Designing a minibinder against a bacterial DUF4258 domain-containing protein

Starting design, 88 residues: DRRRLIRRLRREIRRILRRARRRRRRRGRDSWIFEALREISELLRRNINDPVFVISLSRRGRRAIVYVSFGPPDGPPRPFLRVTADAR

Target, a DUF4258 domain-containing protein or one domain of it: MRFVFARERDGRVHFRKRHPEVTVREVKEVFEFRMVIQPTYGGAWKGIGHSRARRFLVVIFKWGKTKDSVLILTAYPAKRSHVEVYLRSTGGIR

The predicted pose of the binder on its target:
Amino acid sequence: MRFVFARERDGRVHFRKRHPEVTVREVKEVFEFRMVIQPTYGGAWKGIGHSRARRFLVVIFKWGKTKDSVLILTAYPAKRSHVEVYLRSTGGIR
Amino acid sequence: DRRRLIRRLRREIRRILRRARRRRRRRGRDSWIFEALREISELLRRNINDPVFVISLSRRGRRAIVYVSFGPPDGPPRPFLRVTADAR
């Protein structure tokens, strides 16, 4: 799987500017586990998942040009409401 | 009607999961789930007009589960569609 990260003009990964506590590694890890996705603005997806260490993140992404790639637009720590959506959605259909 | 849509989407999602499983030998064990998630998300975006829905695809274990629900992001999800496929 290939990850392309949106970058600032100076080459830094865009989400790191506002969310330096979130690492590129953690964002990649979200795609290794169960992920809940919702459509969002601009044809993008809002994904909710967690790192290997169980830190919940929101990842805004688009599917990349190739079938095994993804463009990461931004990422940030999940709020309680995102975590609740994740837990309810992954807890199964009653 | 809604029942016909659900039956069609179940059938299409199962086809996507089967195709992705067949490709896994060339691309590694876990990549097939990611490709399936992409295809399923695009299928659902084309066929569901509601502004809020949630898709979940688990790649742990030997089973892939896709379910779609509706409702506000901060409220209880209303189940719409659940598809299970053996990931063997």
């Amino acid at each position: 799987m290939r990850f392309v990260f949106a970058r600032e003009r100076d080459g830094r990964v865009h989400f790191r500017k506002r969310h330096p506590e979130v690492t590129v590694r953690e964002v990649k890890e979200v795609f290794e586990f169960r992920m809940v996705i919702q459509p969002t603005y601009g044809g993008a997806w809002k994904g909710i998942g967690h790192s290997r260490a169980r830190r919940f993140l929101v990842v805004i992404f688009k599917w990349g040009k190739t079938k095994d790639s993804v463009l990461i637009l931004t990422a940030y720590p999940a709020k309680r409401s995102h975590v609740e959506v994740y837990l309810r959605s992954t807890g199964g259909i009653r | 009607d809604r029942r016909r849509l659900i039956r069609r989407l179940r059938r299409e999602i199962r086809r996507i999961l089967r195709r992705a499983r067949r490709r896994r030998r060339r691309r590694g064990r876990d990549s097939w789930i990611f490709e399936a998630l992409r295809e399923i998300s695009e299928l659902l975006r084309r066929n569901i007009n509601d502004p809020v829905f949630v898709i979940s695809l688990s790649r742990r274990g030997r089973r892939a589960i896709v379910y779609v629900s509706f409702g506000p992001p901060d409220g209880p999800p209303r189940p719409f569609l659940r598809v299970t496929a053996d990931a063997r």

All structures and binding effects here were computed, and none was tested by experiment.

The starting design met the target mainly through its second helix and first strand. Along the helix, binder F34, L37, R38, S41 and R45 covered a largely hydrophobic surface that included target M1, F31, I37, W45 and W63. In the strand, binder I55 paired backbone to backbone with target I37, and a later loop reached target R88. Each variant was made from and compared with the template, the best design so far.

1. L37M and S41L changed the second helix, where L37 lay against target I37 and W63, and S41 touched target W45 and hydrogen-bonded to W63. Within the binder, these changes did not appreciably alter predicted affinity. M37 lost target I37, while L41 reached it and both tryptophans, so added hydrophobic contact may have offset the lost hydrogen bond. The template stayed.

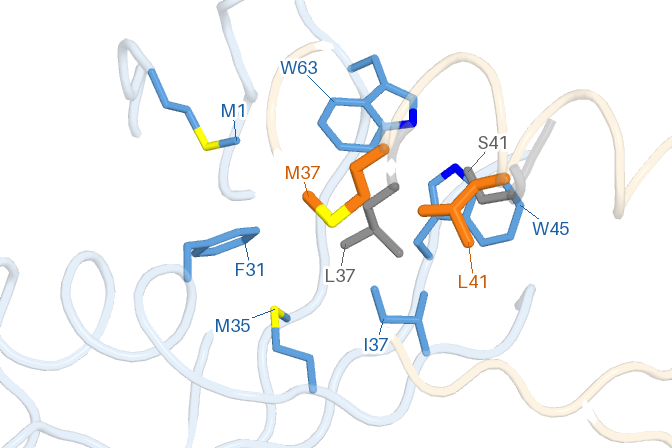
Binder S41L and L37M beside target I37, W45 and W63, with old side chains gray, new ones orange and target residues blue. Throughout, dashed lines are the polar contacts of just the one model drawn; the text counts only contacts that most of the models share.

2. F34Q replaced a ring resting on target M1 and F31, and R38V an arginine that lay on target W63 and hydrogen-bonded to the G64 and T66 backbone. The variant was dropped, as it was predicted to bind worse. Q34 traded packing against target F31 for a hydrogen bond to its backbone, while V38 touched target W63 and K67 without bonding. Losing either the hydrophobic cover or the arginine's bonds could have been responsible.

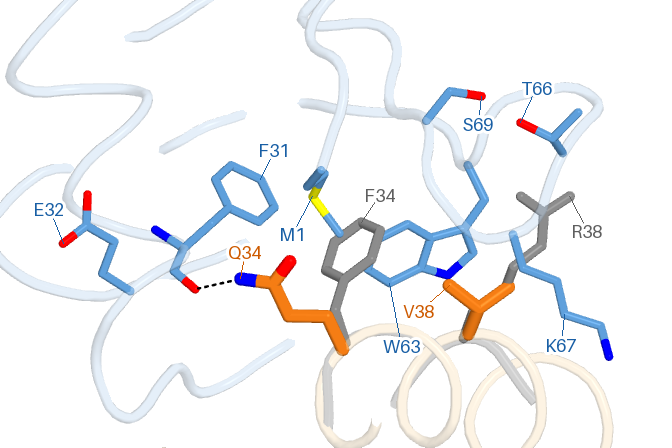
Binder F34Q and R38V with target M1, F31, W63, T66 and K67.

3. R38H replaced the same arginine, and D74K a loop residue that grazed target R88. Predicted affinity stayed about the same, and the template was retained. H38 kept target W63, added K67 and hydrogen-bonded to that lysine's backbone, while K74 had no lasting contact. Histidine plausibly substituted for arginine because it could both pack and bond to this target loop.

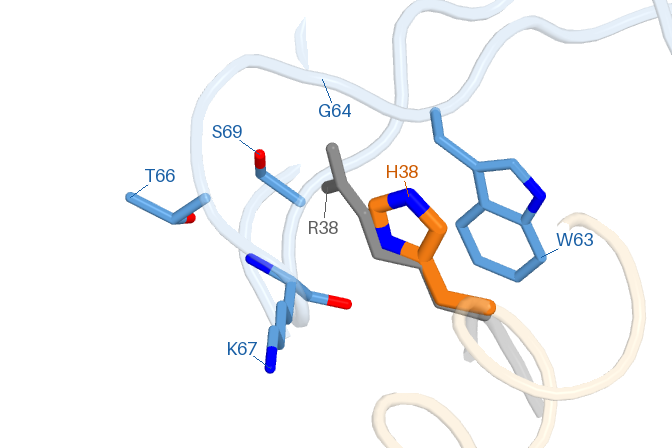
Binder R38H with target W63, G64, T66 and K67.

4. R27S, F34L, E35M and V52L came together. Binder R27 had no stable contact, F34 rested on target M1 and F31, and E35 and V52 brushed target K67 and Q38, respectively. The set was a predicted gain for binding and became the template. L34 kept both hydrophobic partners, M35 lay along target K67, and S27 and L52 made no lasting contact. A better nonpolar fit may have helped, but no mutation was isolated.

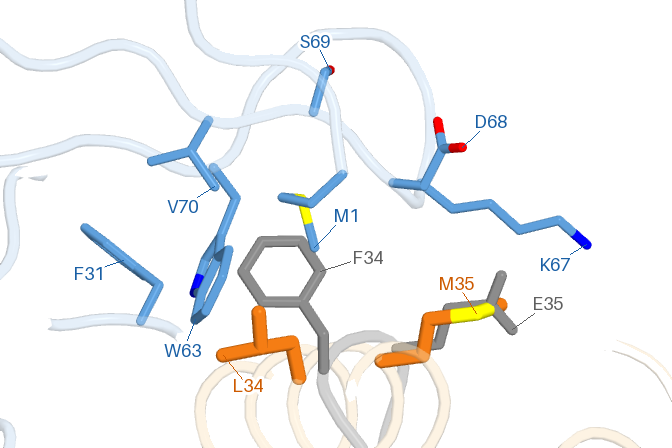
Binder F34L and E35M with target M1, F31 and K67.

5. L34Y and L37Y replaced the leucines on target M1 and F31 and on target I37 and W63, while S56N and L57T changed strand residues lightly touching the region of target R34 and M35. These changes greatly decreased predicted affinity. The binder shifted, Y34 stopped packing against target F31, Y37 lost target I37, and binder F53 took over the backbone pairing from I55. The tyrosines may have been too bulky or polar, though N56, now against target R34, could also have contributed.

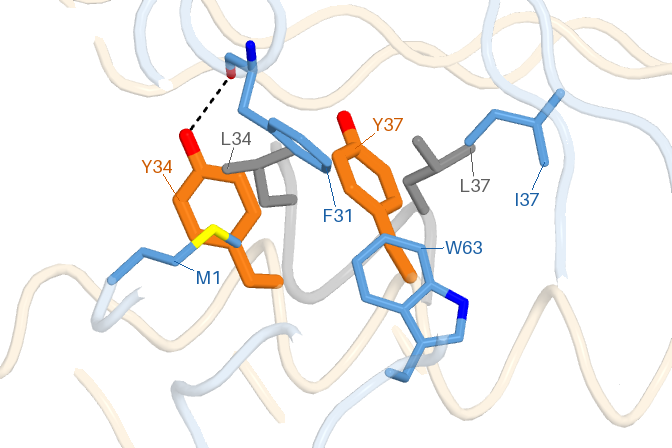
Binder L34Y and L37Y with target M1, F31, I37 and W63.

6. F53G removed a ring lying on target P39 and W45, and R60M changed a strand residue without a steady partner. The variant brought no clear predicted gain or loss and was set aside. G53 only skimmed target I37 to P39, and M60 grazed target G92 and I93. The ring seemed dispensable, unless new contacts, such as binder L34 with target W63, compensated.

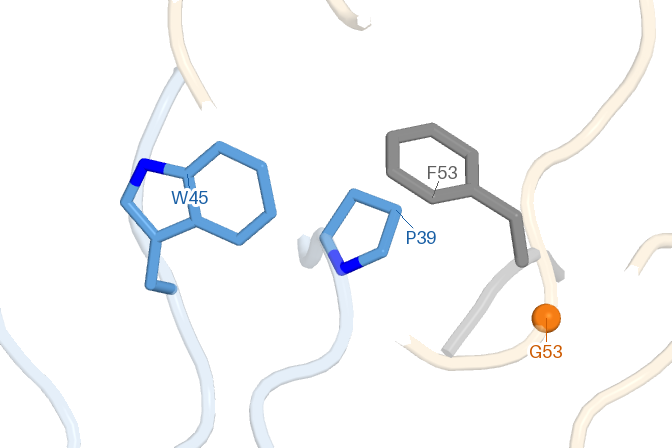
Binder F53G with target P39 and W45.

7. D30E and I33R changed residues early in the second helix, neither in steady contact with the target. Predicted affinity went up, and both mutations entered the template. E30 remained free, but R33 hydrogen-bonded to the backbone of target F31, E32 and F33. Arginine suits the exposed carbonyls at a helix end, making it the likelier contributor, though it was not tried alone. Elsewhere, binder R60 gained target I93, and binder Y67 and R82 gained target G91.

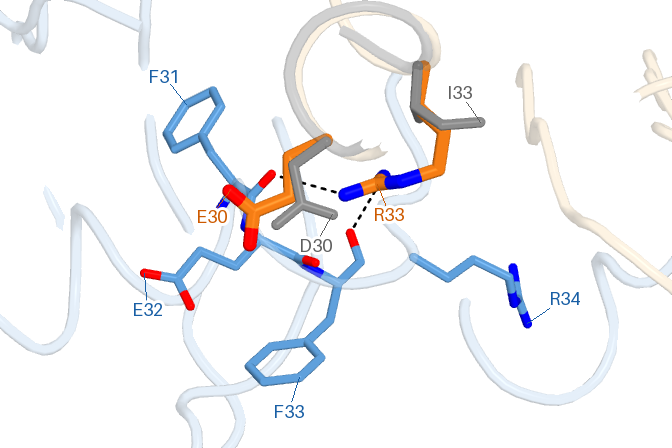
Binder I33R and D30E with target F31, E32, F33 and R34.

8. I6V changed a first-helix residue outside the interface, and L37M the leucine on target I37 and W63. The pair was a predicted loss for binding. M37 kept both partners, but binder S56 and Y67 stopped packing against target S89, and binder R60 lost target I93. The contacts at the mutated sites did not explain the result.

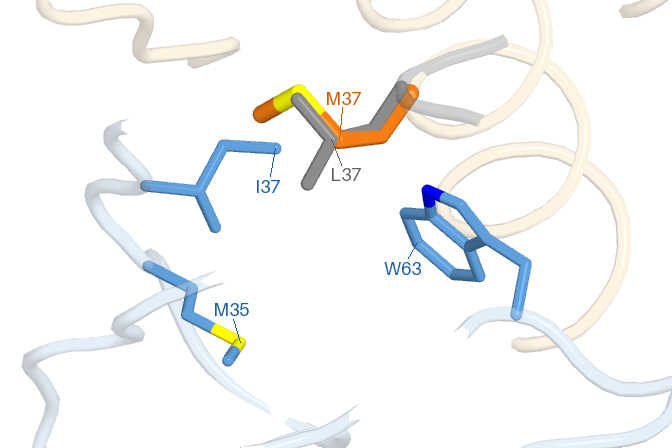
Binder L37M with target M35, I37 and W63.

9. S56Y replaced a strand serine that sat against target S89 and hydrogen-bonded to its backbone, and D74N a loop residue grazing target S81. These changes sharply decreased modeled affinity. Y56 met target R34 instead, N74 had no stable partner, and the binder shifted, taking its R45 away from target P39 and T40. The ring probably did not fit the serine's space.

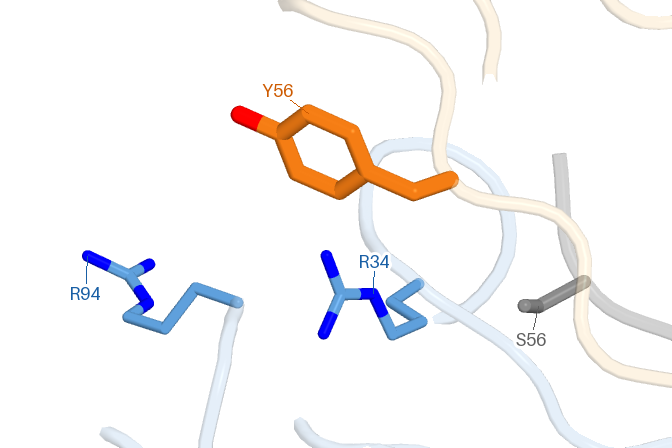
Binder S56Y with target R34 and R94, the template overlaid on the variant's pose.

10. S56H and D74E changed the same serine on target S89 and aspartate near target S81. The variant was dropped, with far worse predicted binding. H56 lay against target R34 and T90 without the bond to S89, E74 was unengaged, and binder R45 again lost target P39 and T40. Since position 74 had tolerated lysine earlier, bulk at 56 was the likelier cause.

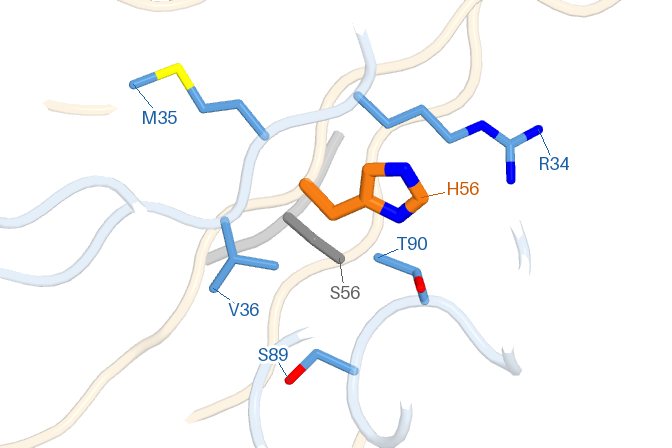
Binder S56H with target R34, S89 and T90.

11. R23M removed a first-helix positive charge close to target K67, and V54F enlarged a strand residue touching target Q38. Predicted affinity stayed roughly level, so the template stood. M23 had no steady contact, and F54 added target V36 and V85. Those apparent benefits may have been canceled as binder S56 lost target S89 and binder R60 lost target I93.

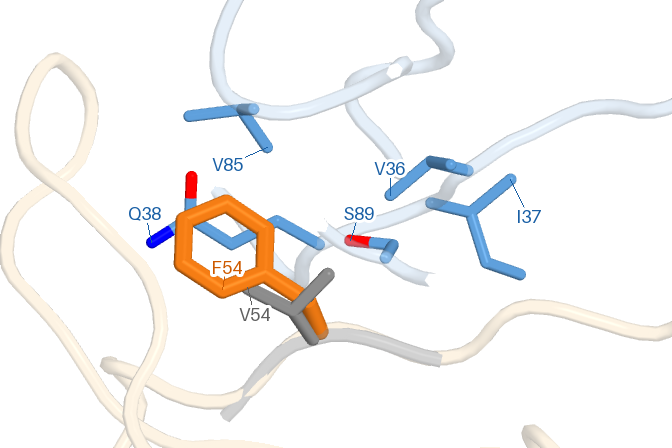
Binder V54F with target V36, Q38, V85 and S89.

12. S41E, E42L, P77S and R82S were combined. Binder S41 had engaged target W45 and W63, E42 had brushed target W63, P77 had rested on target R88, and R82 had bonded to the backbone of target G91. The set was a large predicted loss for binding. The binder could not be placed reliably, leaving no contacts to interpret. A charged glutamate beside the tryptophans was one possible cause among several.

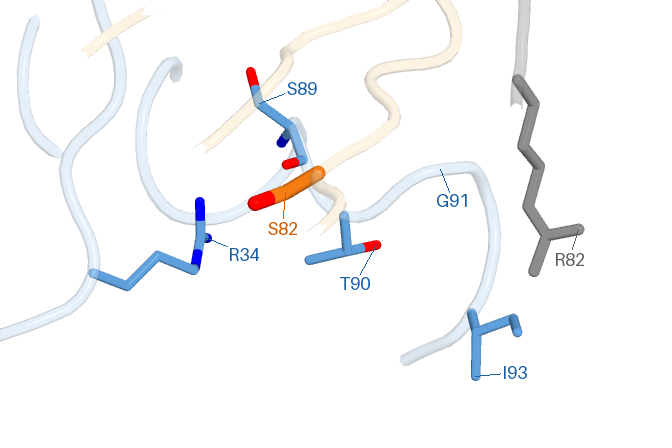
Binder R82S with target S89, G91 and I93, the variant overlaid on the template's pose.

13. R38L, L52Y, I55A and S56N changed, respectively, the arginine on target W63, G64 and T66, a free loop residue, the isoleucine on target I37 and W45, and the serine on target S89. Together they decreased predicted affinity. L38 kept only target W63, A55 kept only its backbone pairing, and Y52 stayed free. N56 still bonded to target S89 and added R34 and V36, so the losses at binder positions 38 and 55 seemed the likelier explanation.

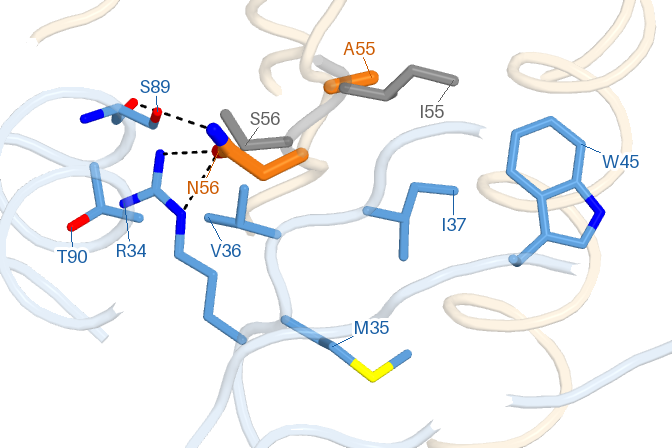
Binder S56N and I55A with target R34, V36, I37, W45 and S89.

14. S41L, R45A, L57P and S69A came together. Binder S41 had met both target tryptophans, and R45 had lain on target P39, G43 and W45 while bonding to the T40, G43 and A44 backbone. Binder L57 had grazed target R34 and M35, and binder S69 had no steady partner. The variant was predicted to bind far worse and was dropped. The pose moved, with L41 still on the tryptophans but A45 scarcely reaching target P39. Losing the arginine probably hurt, and proline may have distorted the strand.

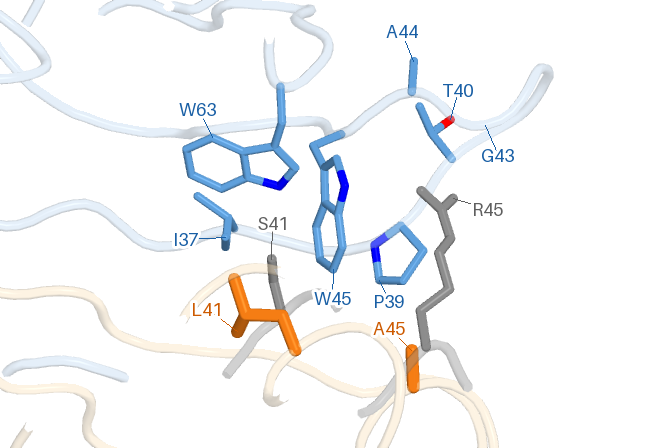
Binder R45A and S41L with target P39, T40, G43, A44, W45 and W63.

15. L37F, L52K, F53I and R60E changed the leucine on target I37 and W63, the free loop position, the ring on target P39 and W45, and the arginine on target I93. Predicted affinity went down. F37 added target M35 and K52 stayed free, but I53 lost target W45, E60 nearly left target I93, and binder S56 lost target S89. As glycine had been tolerated at 53, the mutations at 37 or 60 were the stronger suspects.

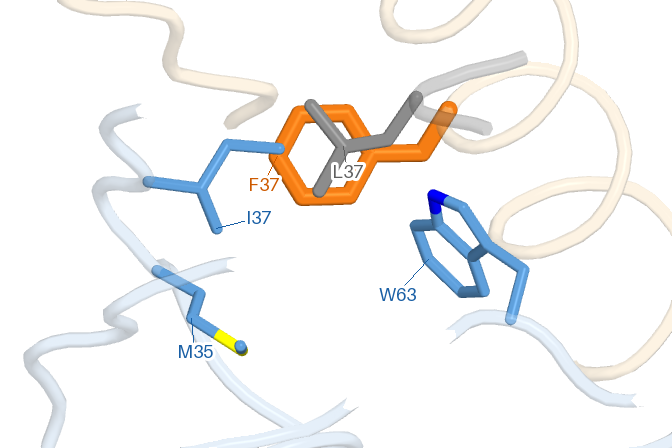
Binder L37F with target M35, I37 and W63.

16. R38Y and R45Y replaced the backbone-bonding arginines on target W63 and W45, while P51V and P77E replaced loop prolines near target P39 and on target R88. The combination was a large computed loss for binding. Y38 touched target W63 and K67, Y45 and V51 only grazed target P39, and E77 bonded to target S89. The tyrosines apparently could not reproduce the arginines' hydrogen bonds, though removing prolines may also have loosened the loops.

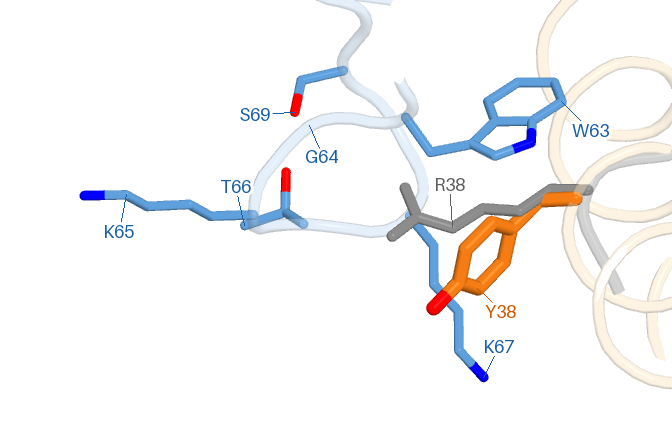
Binder R38Y with target W63, G64, T66 and K67.

17. R38L and R45Q changed just those arginines, which bonded to the target backbone around G64 and G43, respectively. The pair greatly decreased predicted affinity. No dependable bound arrangement emerged. This suggested that at least one arginine was an anchor, since leucine's side chain cannot hydrogen-bond and glutamine is shorter and uncharged.

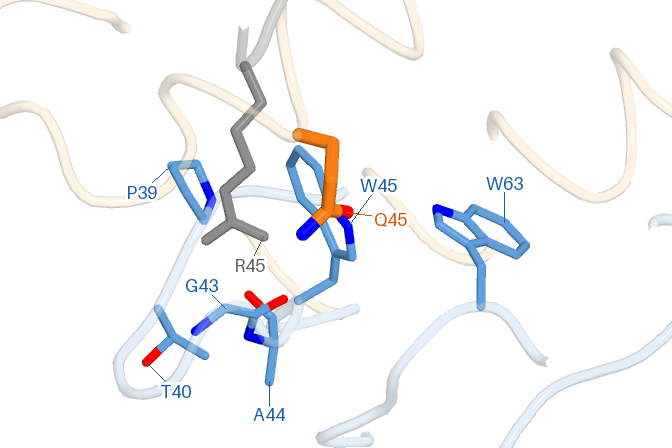
Binder R45Q with target P39, T40, G43, A44 and W45, the variant overlaid on the template's pose.

18. L37M replaced the leucine on target I37 and W63, and R60I the arginine on target I93. The variant was expected to bind worse and was dropped. Both new side chains kept those partners, but packing was lost between binder S56 and target S89 and between binder R82 and target G91. Methionine may have subtly altered how the binder sat, as in variant 8, with S41L perhaps compensating in variant 1.

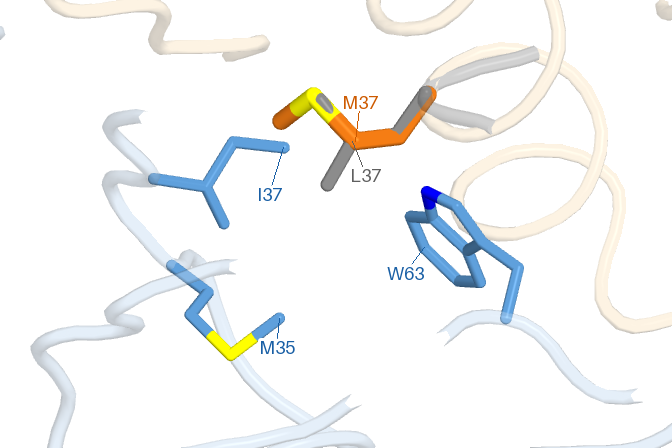
Binder L37M with target M35, I37 and W63.

The best design was variant 7, carrying R27S, D30E, I33R, F34L, E35M and V52L. It was predicted to bind far better than the starting design, and its interface was modeled with confidence.

Final design: DRRRLIRRLRREIRRILRRARRRRRRSGRESWRLMALREISELLRRNINDPLFVISLSRRGRRAIVYVSFGPPDGPPRPFLRVTADAR

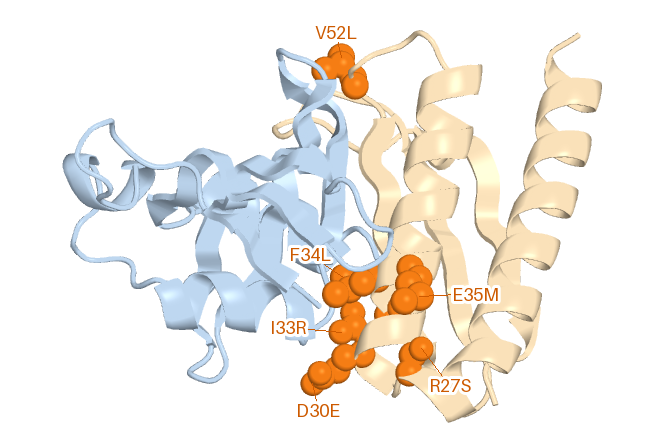
The final complex, with the target pale blue, the binder pale orange and side chains that differ from the start as orange spheres.

For this target, the predictions favored a hydrophobic center ringed by hydrogen bonds to the target's backbone. In the center, they favored leucine at binder positions 34 and 37 and isoleucine at 55, covering target M1, F31, I37, W45 and W63, with binder position 41 uncharged. Around it, they favored arginine at binder positions 33, 38 and 45, with histidine tolerated at 38, and a small serine at 56 against target S89. Binder positions 53 and 54 were more forgiving.

The predictions disfavored variants with rings at binder position 56, polar groups at 34, aromatic residues or usually methionine at 37, and replacements at 38 or 45 that gave up the bonds to the target backbone. Because every variant combined mutations, these preferences for single positions remained inferences.